Designing a nanobody against Defective in cullin neddylation protein

The surface covered by this nanobody was a mostly helical, hydrophobic patch, rimmed with polar residues, on Defective in cullin neddylation protein from asterids. All structures and effects were computed, not measured, with each effect obtained by comparing predicted interfaces.

Target sequence, possibly a single domain: MRKGNNKKGYSNPTSSSYSSASGRAVNEWEYYDQLYNTYANKSCGMIDPEGIERLCSDLQVAHTDVRILMLAWKMQAEKQGYFTLEEWRRGLKRLRADTIAKLKKALPELQQEVRRSTNILDFYTYAFKYCLTGMKKS

Starting nanobody: QVQLVETGGGLVQAGGSLRLSCATSGFTFIFNAMGWYRQAPGKERELVASINPRSGTDYADSVKGRFTISRDNAKNTISLEMNSLKPDDTAVYYCNIISPFGRENKNWGQGTQVTVSS

Modelled complex:
Amino acid sequence: MRKGNNKKGYSNPTSSSYSSASGRAVNEWEYYDQLYNTYANKSCGMIDPEGIERLCSDLQVAHTDVRILMLAWKMQAEKQGYFTLEEWRRGLKRLRADTIAKLKKALPELQQEVRRSTNILDFYTYAFKYCLTGMKKS
Amino acid sequence: QVQLVETGGGLVQAGGSLRLSCATSGFTFIFNAMGWYRQAPGKERELVASINPRSGTDYADSVKGRFTISRDNAKNTISLEMNSLKPDDTAVYYCNIISPFGRENKNWGQGTQVTVSS
Repeated sequence: MRKGNNKKGYSNPTSSSYSSASGRAVNEWEYYDQLYNTYANKSCGMIDPEGIERLCSDLQVAHTDVRILMLAWKMQAEKQGYFTLEEWRRGLKRLRADTIAKLKKALPELQQEVRRSTNILDFYTYAFKYCLTGMKKS
Repeated sequence: QVQLVETGGGLVQAGGSLRLSCATSGFTFIFNAMGWYRQAPGKERELVASINPRSGTDYADSVKGRFTISRDNAKNTISLEMNSLKPDDTAVYYCNIISPFGRENKNWGQGTQVTVSS
């Protein structure tokens, strides 16, 4: 079983010859989860539409920009306007991006990946399904 | 960046018809929902019609059966056909983008004035 389950980050001896500057061992998900919690709505525990807007602002892309849909595709996010922690972990781990700076650097590579002949139809199919839910209320 | 240009407004008698158009650029049109909004003097802007990327539509009760929203993905435009117009429909009409994540684009166009005389 891969290490995929979310656990509290605690100090541990590690195979590394260094301890962190804080003296605390970091599990593989800690920085991904910290970044998630920056955008998650405290009431529902998920990144919601407002959180996605703040994420887009920090990435310096509009929330109408297709690159955010490509990020959602990488996460295989299901509910329009929401990202779960499991979706976030899956997508950002695959992008190797546990900071905004790294995520911003990963966007051009993600665009290239989507444009490959093996991926482009899958992306379009995903994006249309993701965008189907709900008319907006006034 | 994003540009939204509303056209087709004017002065019309009650019972008449108008067709509004919204030209868009600066975003990927086919993945975004779109809406028509209106703002009468002294009132808040309200959503009157919306259309999702697969052309599913929704309408405010006040315009149901009289207004029809449509989209043209080849031209990156939306339209609003307004029939059986009433003086209460008098407003500035705006289009806007509703992102895949449910939020309106921050920047509004100039809008187009619709005036319905009795």

Numbering ran sequentially along each chain, without an antibody scheme. Initially, the binder's first loop, CDR1, laid Phe31 against target Val66, Leu69 and the helix bearing Tyr124. CDR2 lay near target Cys131, while CDR3 reached target Ile52 and His63. Each mutant was built from and compared with the template, the best design so far.

Changing isoleucine 30 to threonine and phenylalanine 101 to aspartate was predicted to be strongly deleterious. Binder Ile30 had touched target Phe128, and Phe101 had sat among target Ile52, Ile68, Leu69, Phe83 and Tyr130. No reliable pose emerged. Burying a charge there was probably costly, although the two changes were not separated.

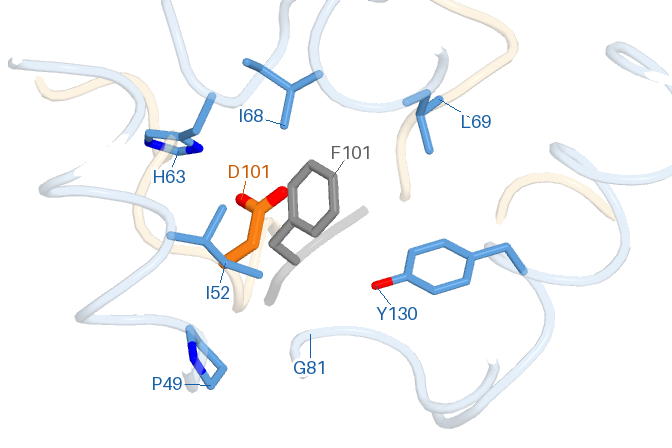
Phenylalanine 101 (gray) to aspartate (orange), overlaid on the template pose, with target residues including Ile52, Ile68 and Tyr130 in blue. Each close-up shows one of several predicted models, with close polar atoms joined by dashes; some don't hold up in repeat predictions, and the text doesn't count them.

Asparagine 32 to threonine, in CDR1, was also predicted to be strongly deleterious. The asparagine had rested on target Thr64, and the mutant could not be placed with confidence. A shorter, branched side chain may have fitted this polar edge poorly.

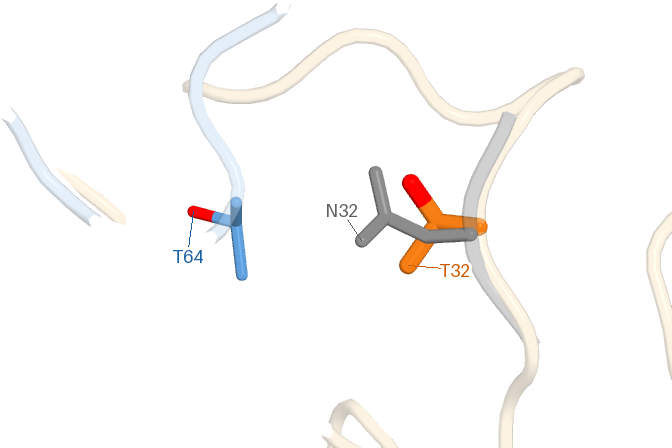
Asparagine 32 to threonine, overlaid on the template pose beside target Thr64.

Arginine 54 to glycine with arginine 103 to leucine was predicted to be beneficial. In CDR2, position 54 left target Phe128 and only grazed Leu132. In CDR3, Leu103 gave up a salt bridge to target Glu53 and contact with Glu50, lying instead against Pro49, Glu53 and His63. Nonpolar packing may have outweighed an exposed ion pair, but either change could have been responsible. Both entered the template.

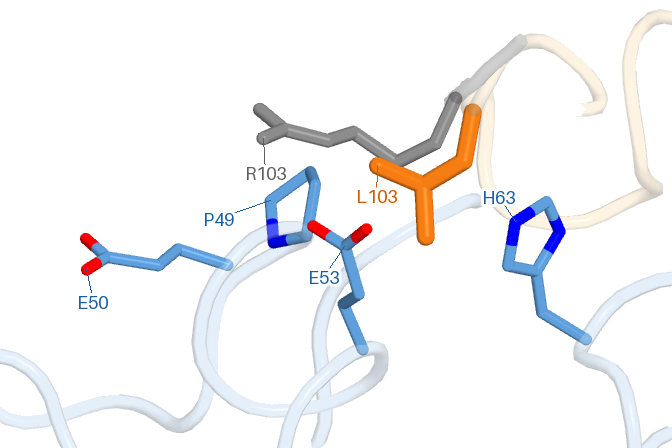
Arginine 103 to leucine near target Pro49, Glu50, Glu53 and His63.

Combining glycine 54 to arginine, serine 99 to phenylalanine and leucine 103 to proline gave a strongly deleterious prediction. No dependable complex was modelled. Binder Ser99 had hydrogen-bonded to target His63, which a phenylalanine side chain could not do, and proline may have distorted CDR3.

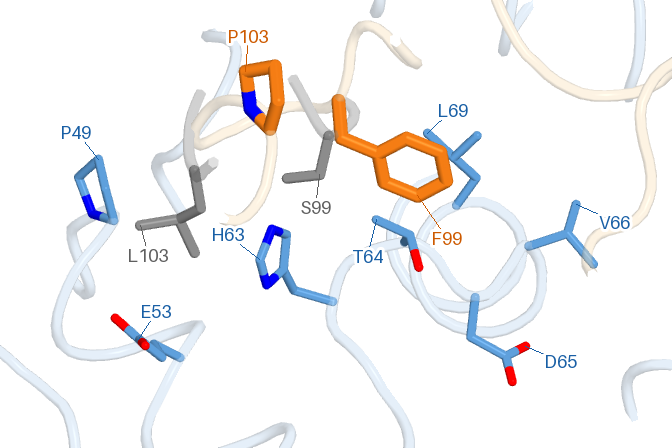
Serine 99 to phenylalanine and leucine 103 to proline near target Pro49, His63 and Thr64.

Proline 100 to tyrosine was predicted to be deleterious. This CDR3 position kept target Leu69, Cys131 and its backbone hydrogen bond to Gln80, but exchanged Tyr130 for Thr64. Binder Ser99 lost its bond to target His63 and its contact with Thr64, suggesting that the larger ring displaced its neighbour.

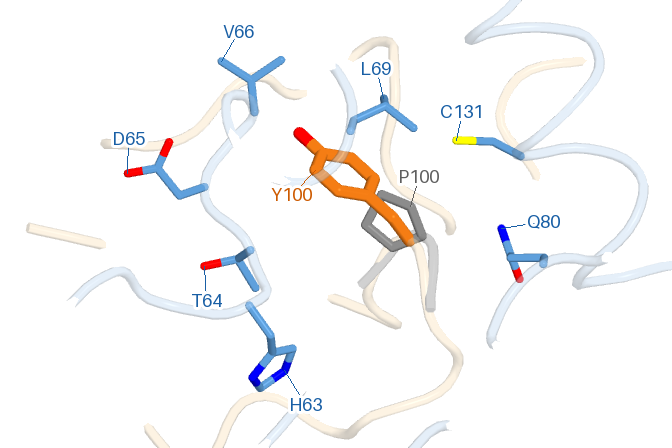
Proline 100 to tyrosine among target Thr64, Leu69, Gln80 and Cys131.

For alanine 33 to valine, serine 99 to tyrosine and leucine 103 to alanine, the predicted effect was strongly deleterious. Binder Ala33 had touched target Met135, while Ser99 and Leu103 had both met target His63. The new pose was uncertain, but crowding at 99 and lost packing at 103 were plausible causes.

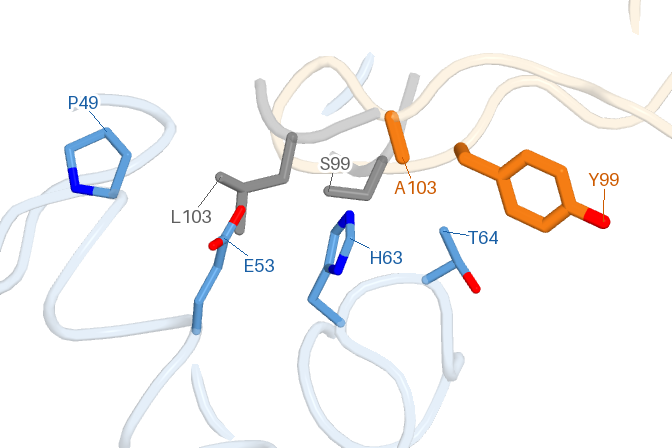
Leucine 103 to alanine and serine 99 to tyrosine near target Pro49, Glu53, His63 and Thr64.

Proline 53 to alanine with serine 99 to glutamate was likewise predicted to be strongly deleterious, leaving no trustworthy pose. Binder Pro53 had lain against target Cys131. Its replacement may have loosened CDR2, or glutamate may have been too long for the serine's place beside target His63.

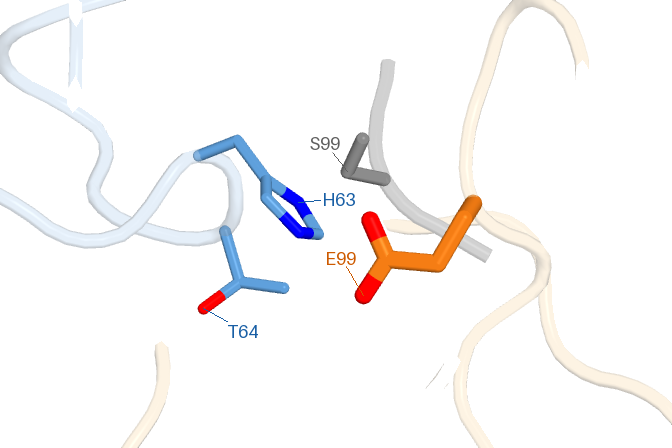
Serine 99 to glutamate, overlaid on the template pose beside target His63 and Thr64.

A mutant carrying phenylalanine 31 to tryptophan, proline 100 to threonine and phenylalanine 101 to tyrosine was predicted to be strongly deleterious. The original residues had all converged on target Leu69, and their replacements yielded no convincing complex. This hydrophobic centre perhaps had little room for extra bulk or hydroxyl groups.

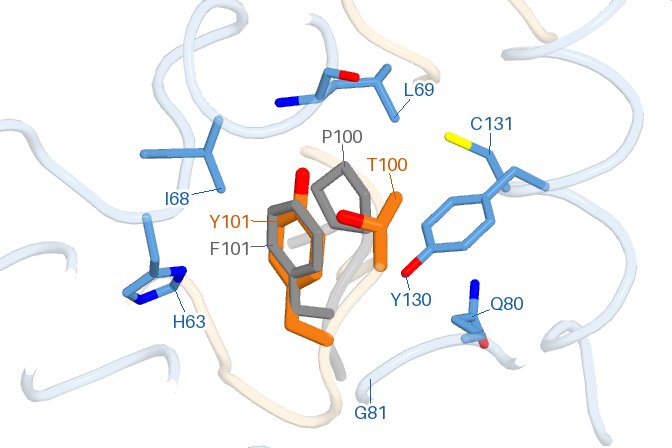
Phenylalanine 101 to tyrosine and proline 100 to threonine near target Ile68, Leu69 and Tyr130.

Leucine 103 to proline, now alone, was predicted to be strongly deleterious. Leucine had covered target Pro49, Glu53 and His63, whereas the mutant had no reliable placement. Proline, which shortens the reach and restricts the backbone, probably did not suit this part of the loop.

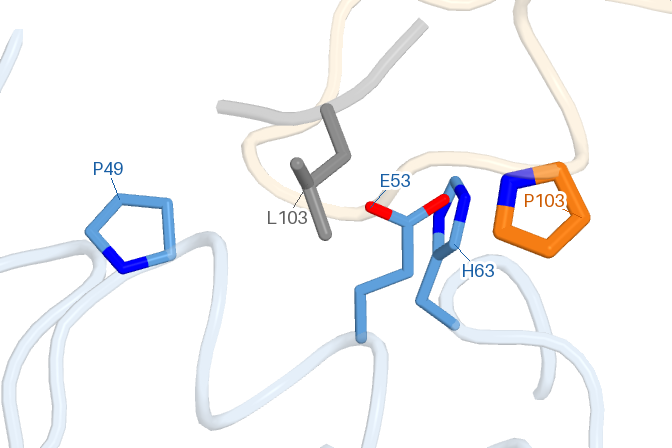
Leucine 103 to proline, overlaid on the template pose near target Pro49, Glu53 and His63.

Leucine 103 to isoleucine was predicted to be beneficial, and it joined the template. Isoleucine kept the leucine's partners and added target Ile52. Nearby, binder Phe101 gained target Ala72, while Pro100 lost target Tyr130. Because the two side chains are isomers, the gain probably came from shape, with branching closer to the backbone fitting better.

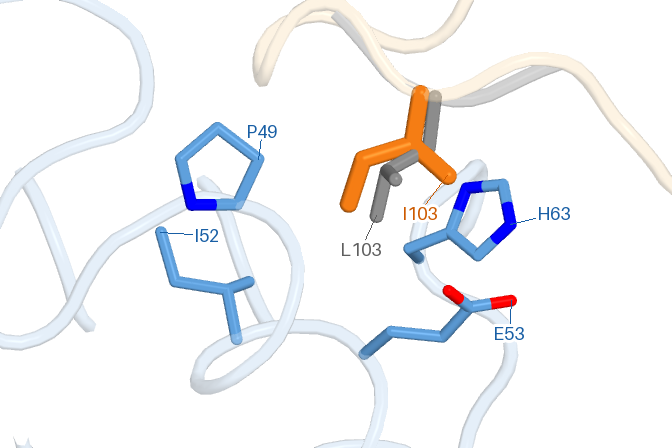
Leucine 103 to isoleucine near target Pro49, Ile52, Glu53 and His63.

The prediction for proline 100 to leucine was strongly deleterious. Leucine still met target Leu69 and Cys131, but the backbone bond to Gln80 disappeared, and binder Ser99 came away from target His63 and Thor64. In this template, the rigid proline may have held its neighbour in position.

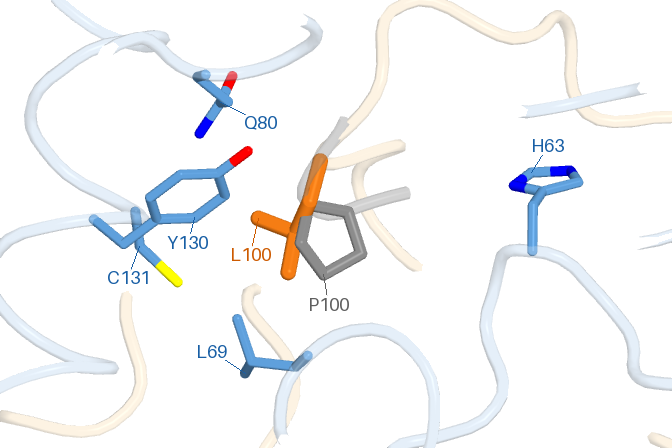
Proline 100 to leucine near target His63, Leu69, Gln80 and Cys131.

Trimming isoleucine 103 to alanine was predicted to be strongly deleterious. Alanine retained target His63 but lost Pro49, Ile52 and Glu53. Binder Pro100 also left target Leu69 and switched its backbone bond from Gln80 to Gly81. A methyl group was apparently too small to seat the loop as before.

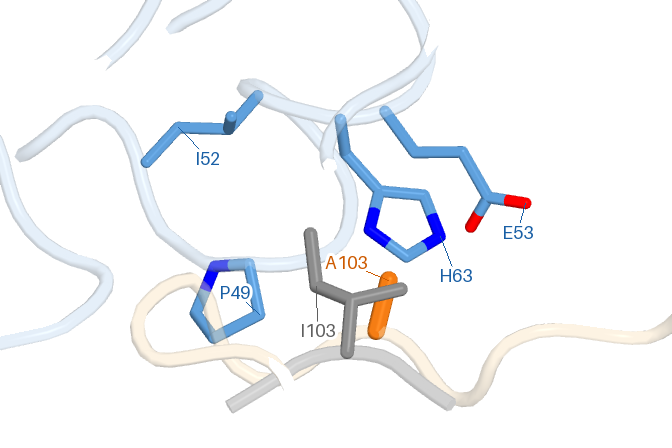
Isoleucine 103 to alanine near target Pro49, Ile52, Glu53 and His63.

Glycine 56 to isoleucine with proline 100 to leucine had a strongly deleterious predicted effect. Position 56, previously without a stable partner, reached target Phe128, and Leu100 added target Tyr130. However, the binder shifted, losing its bonds to target Gln80 and His63. The new hydrophobic contacts seemingly did not compensate.

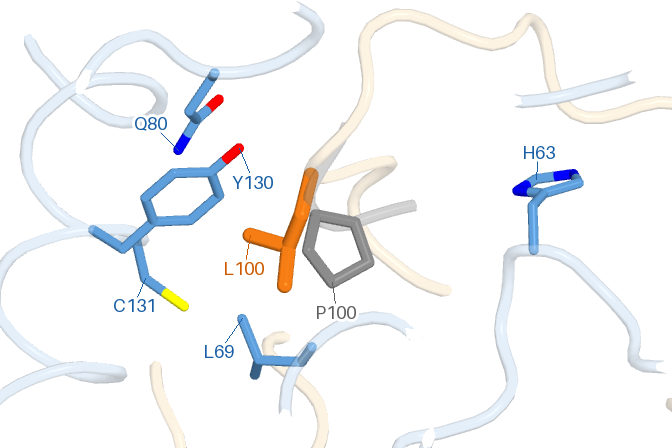
Proline 100 to leucine, in the Ile56 mutant, near target Leu69, Tyr130 and Cys131.

Proline 100 to tryptophan was predicted to be strongly deleterious. The indole met target His63, Thr64 and Leu69 but left Cys131, and the backbone bond to target Gln80 passed to binder Phe101. Binder Ser99 lost its hold on target His63 and Thor64, as though the large ring had taken its place.

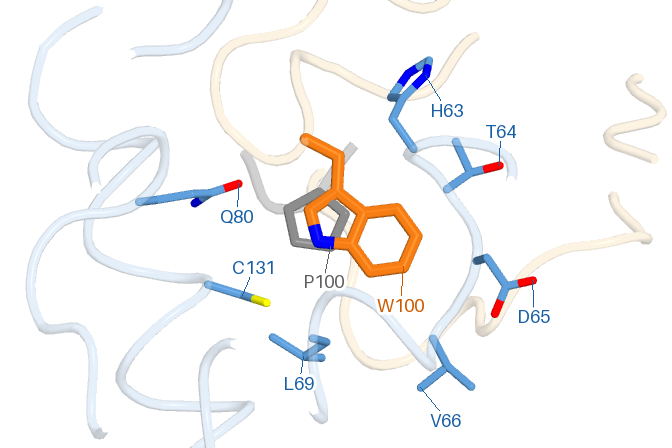
Proline 100 to tryptophan near target His63, Thr64, Leu69 and Gln80.

Together, alanine 33 to methionine, glycine 54 to tyrosine and lysine 106 to tyrosine were predicted to be strongly deleterious. Position 33 kept target Met135, but neither tyrosine found a lasting partner. Binder Lys106's salt bridge to target Glu53 vanished, as did Ser99's bond to target His63, although binder Asn105 now touched that histidine. The lost polar pairings may have contributed.

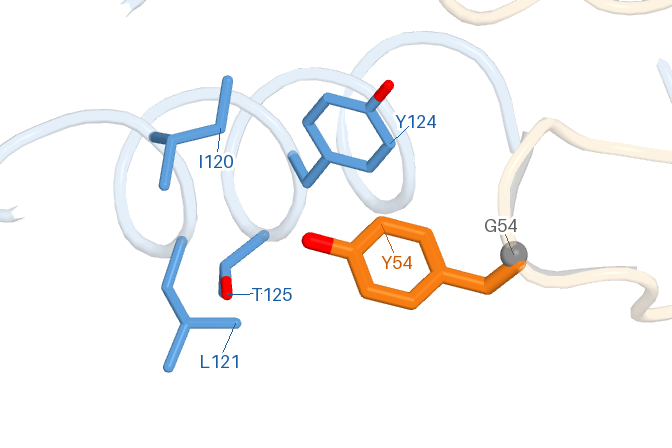
Glycine 54 to tyrosine, with the template overlaid on the new pose, near target Leu121 and Tyr124.

Asparagine 32 to histidine with isoleucine 51 to tyrosine was predicted to be deleterious. His32 touched target Thr64 but lacked the asparagine's hydrogen bond to its backbone. Binder positions 51 and 33 lost target Met135, and Ser99 left target Thor64, while binder Thr28 gained target Val66. As with threonine earlier, the result suggested that asparagine's amide suited position 32, though histidine was not tested alone.

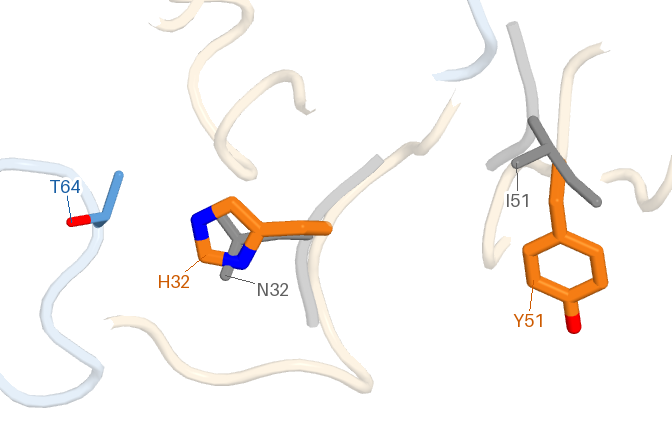
Asparagine 32 to histidine and isoleucine 51 to tyrosine, shown with target Thr64.

Isoleucine 30 to arginine, glycine 54 to phenylalanine and proline 100 to leucine were jointly predicted to be beneficial, and all entered the template. Position 30, by then without a stable partner, now brushed target Tyr124. Phe54 spread over target Ala127, Phe128 and Cys131, and binder Thr28 gained hydrogen bonds to the backbone of target Thr64 and Val66, while contacts with Met135 were lost. Leu100 kept target Leu69 and Cys131 without the Gln80 bond, but this time binder Ser99 stayed hydrogen-bonded to target His63. Since leucine alone had been unfavorable, its effect seemed to depend on its companions, plausibly the new aromatic packing.

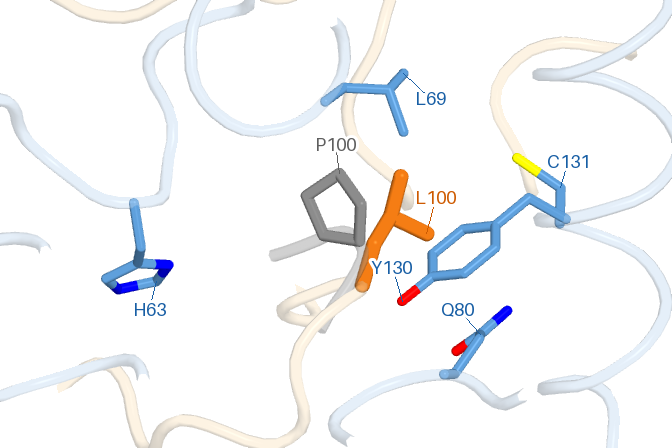
Proline 100 to leucine, in the mutant with Arg30 and Phe54, near target His63, Leu69 and Cys131.

Phenylalanine 31 to valine with phenylalanine 101 to methionine was predicted to be strongly deleterious. Val31 only grazed target Leu69 and Tyr124, losing Val66, Phe123 and Ala127. Met101 kept target Ile68 and Tyr130 and gained Phe83, but lost Ile52 and Leu69. Binder Thr28 lost its hydrogen bonds, although Arg30 formed one to target Tyr124. Hydrophobicity without the shape of the rings was apparently insufficient.

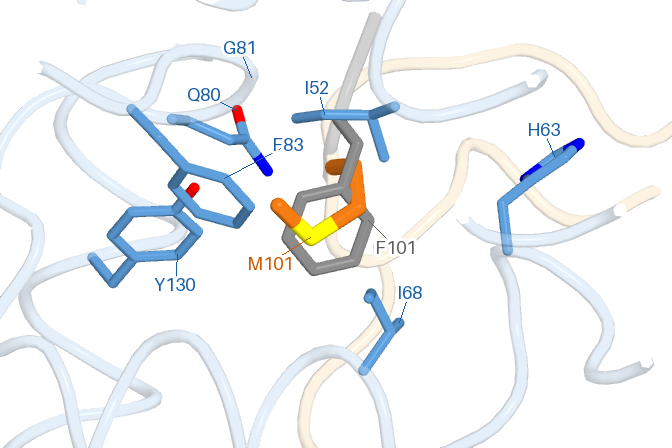
Phenylalanine 101 to methionine among target Ile52, Ile68, Phe83 and Tyr130.

The best design overall therefore carried Arg30, Phe54, Leu100 and Ile103. Its interface was confidently modelled and was predicted to be far better than the starting one.

Final nanobody: QVQLVETGGGLVQAGGSLRLSCATSGFTFRFNAMGWYRQAPGKERELVASINPFSGTDYADSVKGRFTISRDNAKNTISLEMNSLKPDDTAVYYCNIISLFGIENKNWGQGTQVTVSS

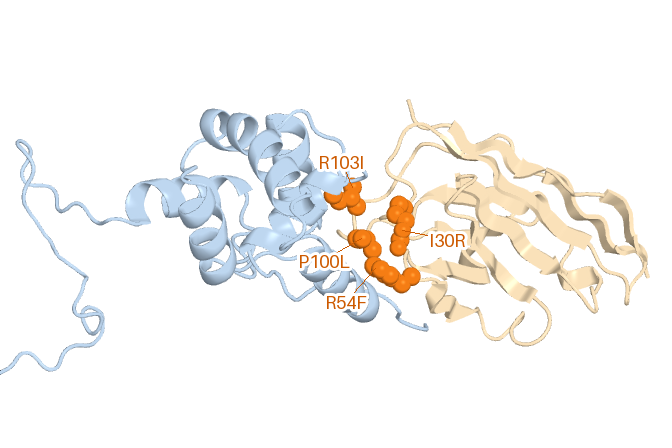
The final complex, with the target pale blue, the binder pale orange and the changed side chains as orange spheres.

Overall, the predictions favored phenylalanines at binder positions 31 and 101 around target Leu69, and isoleucine at 103 against target Pro49 and Ile52. Phenylalanine at 54 extended the packing toward target Phe128, and leucine at 100 was favored only alongside it and Arg30; otherwise proline fared better. At the polar rim, the predictions favored binder Asn32 and Ser99, hydrogen-bonded to target Thr64 and His63, with support from binder Thr28. They disfavored aromatics at 100, proline or alanine at 103 and threonine at 32. Mutants that enlarged Ser99 or replaced either central phenylalanine were also disfavored, although those changes were seen only in combinations.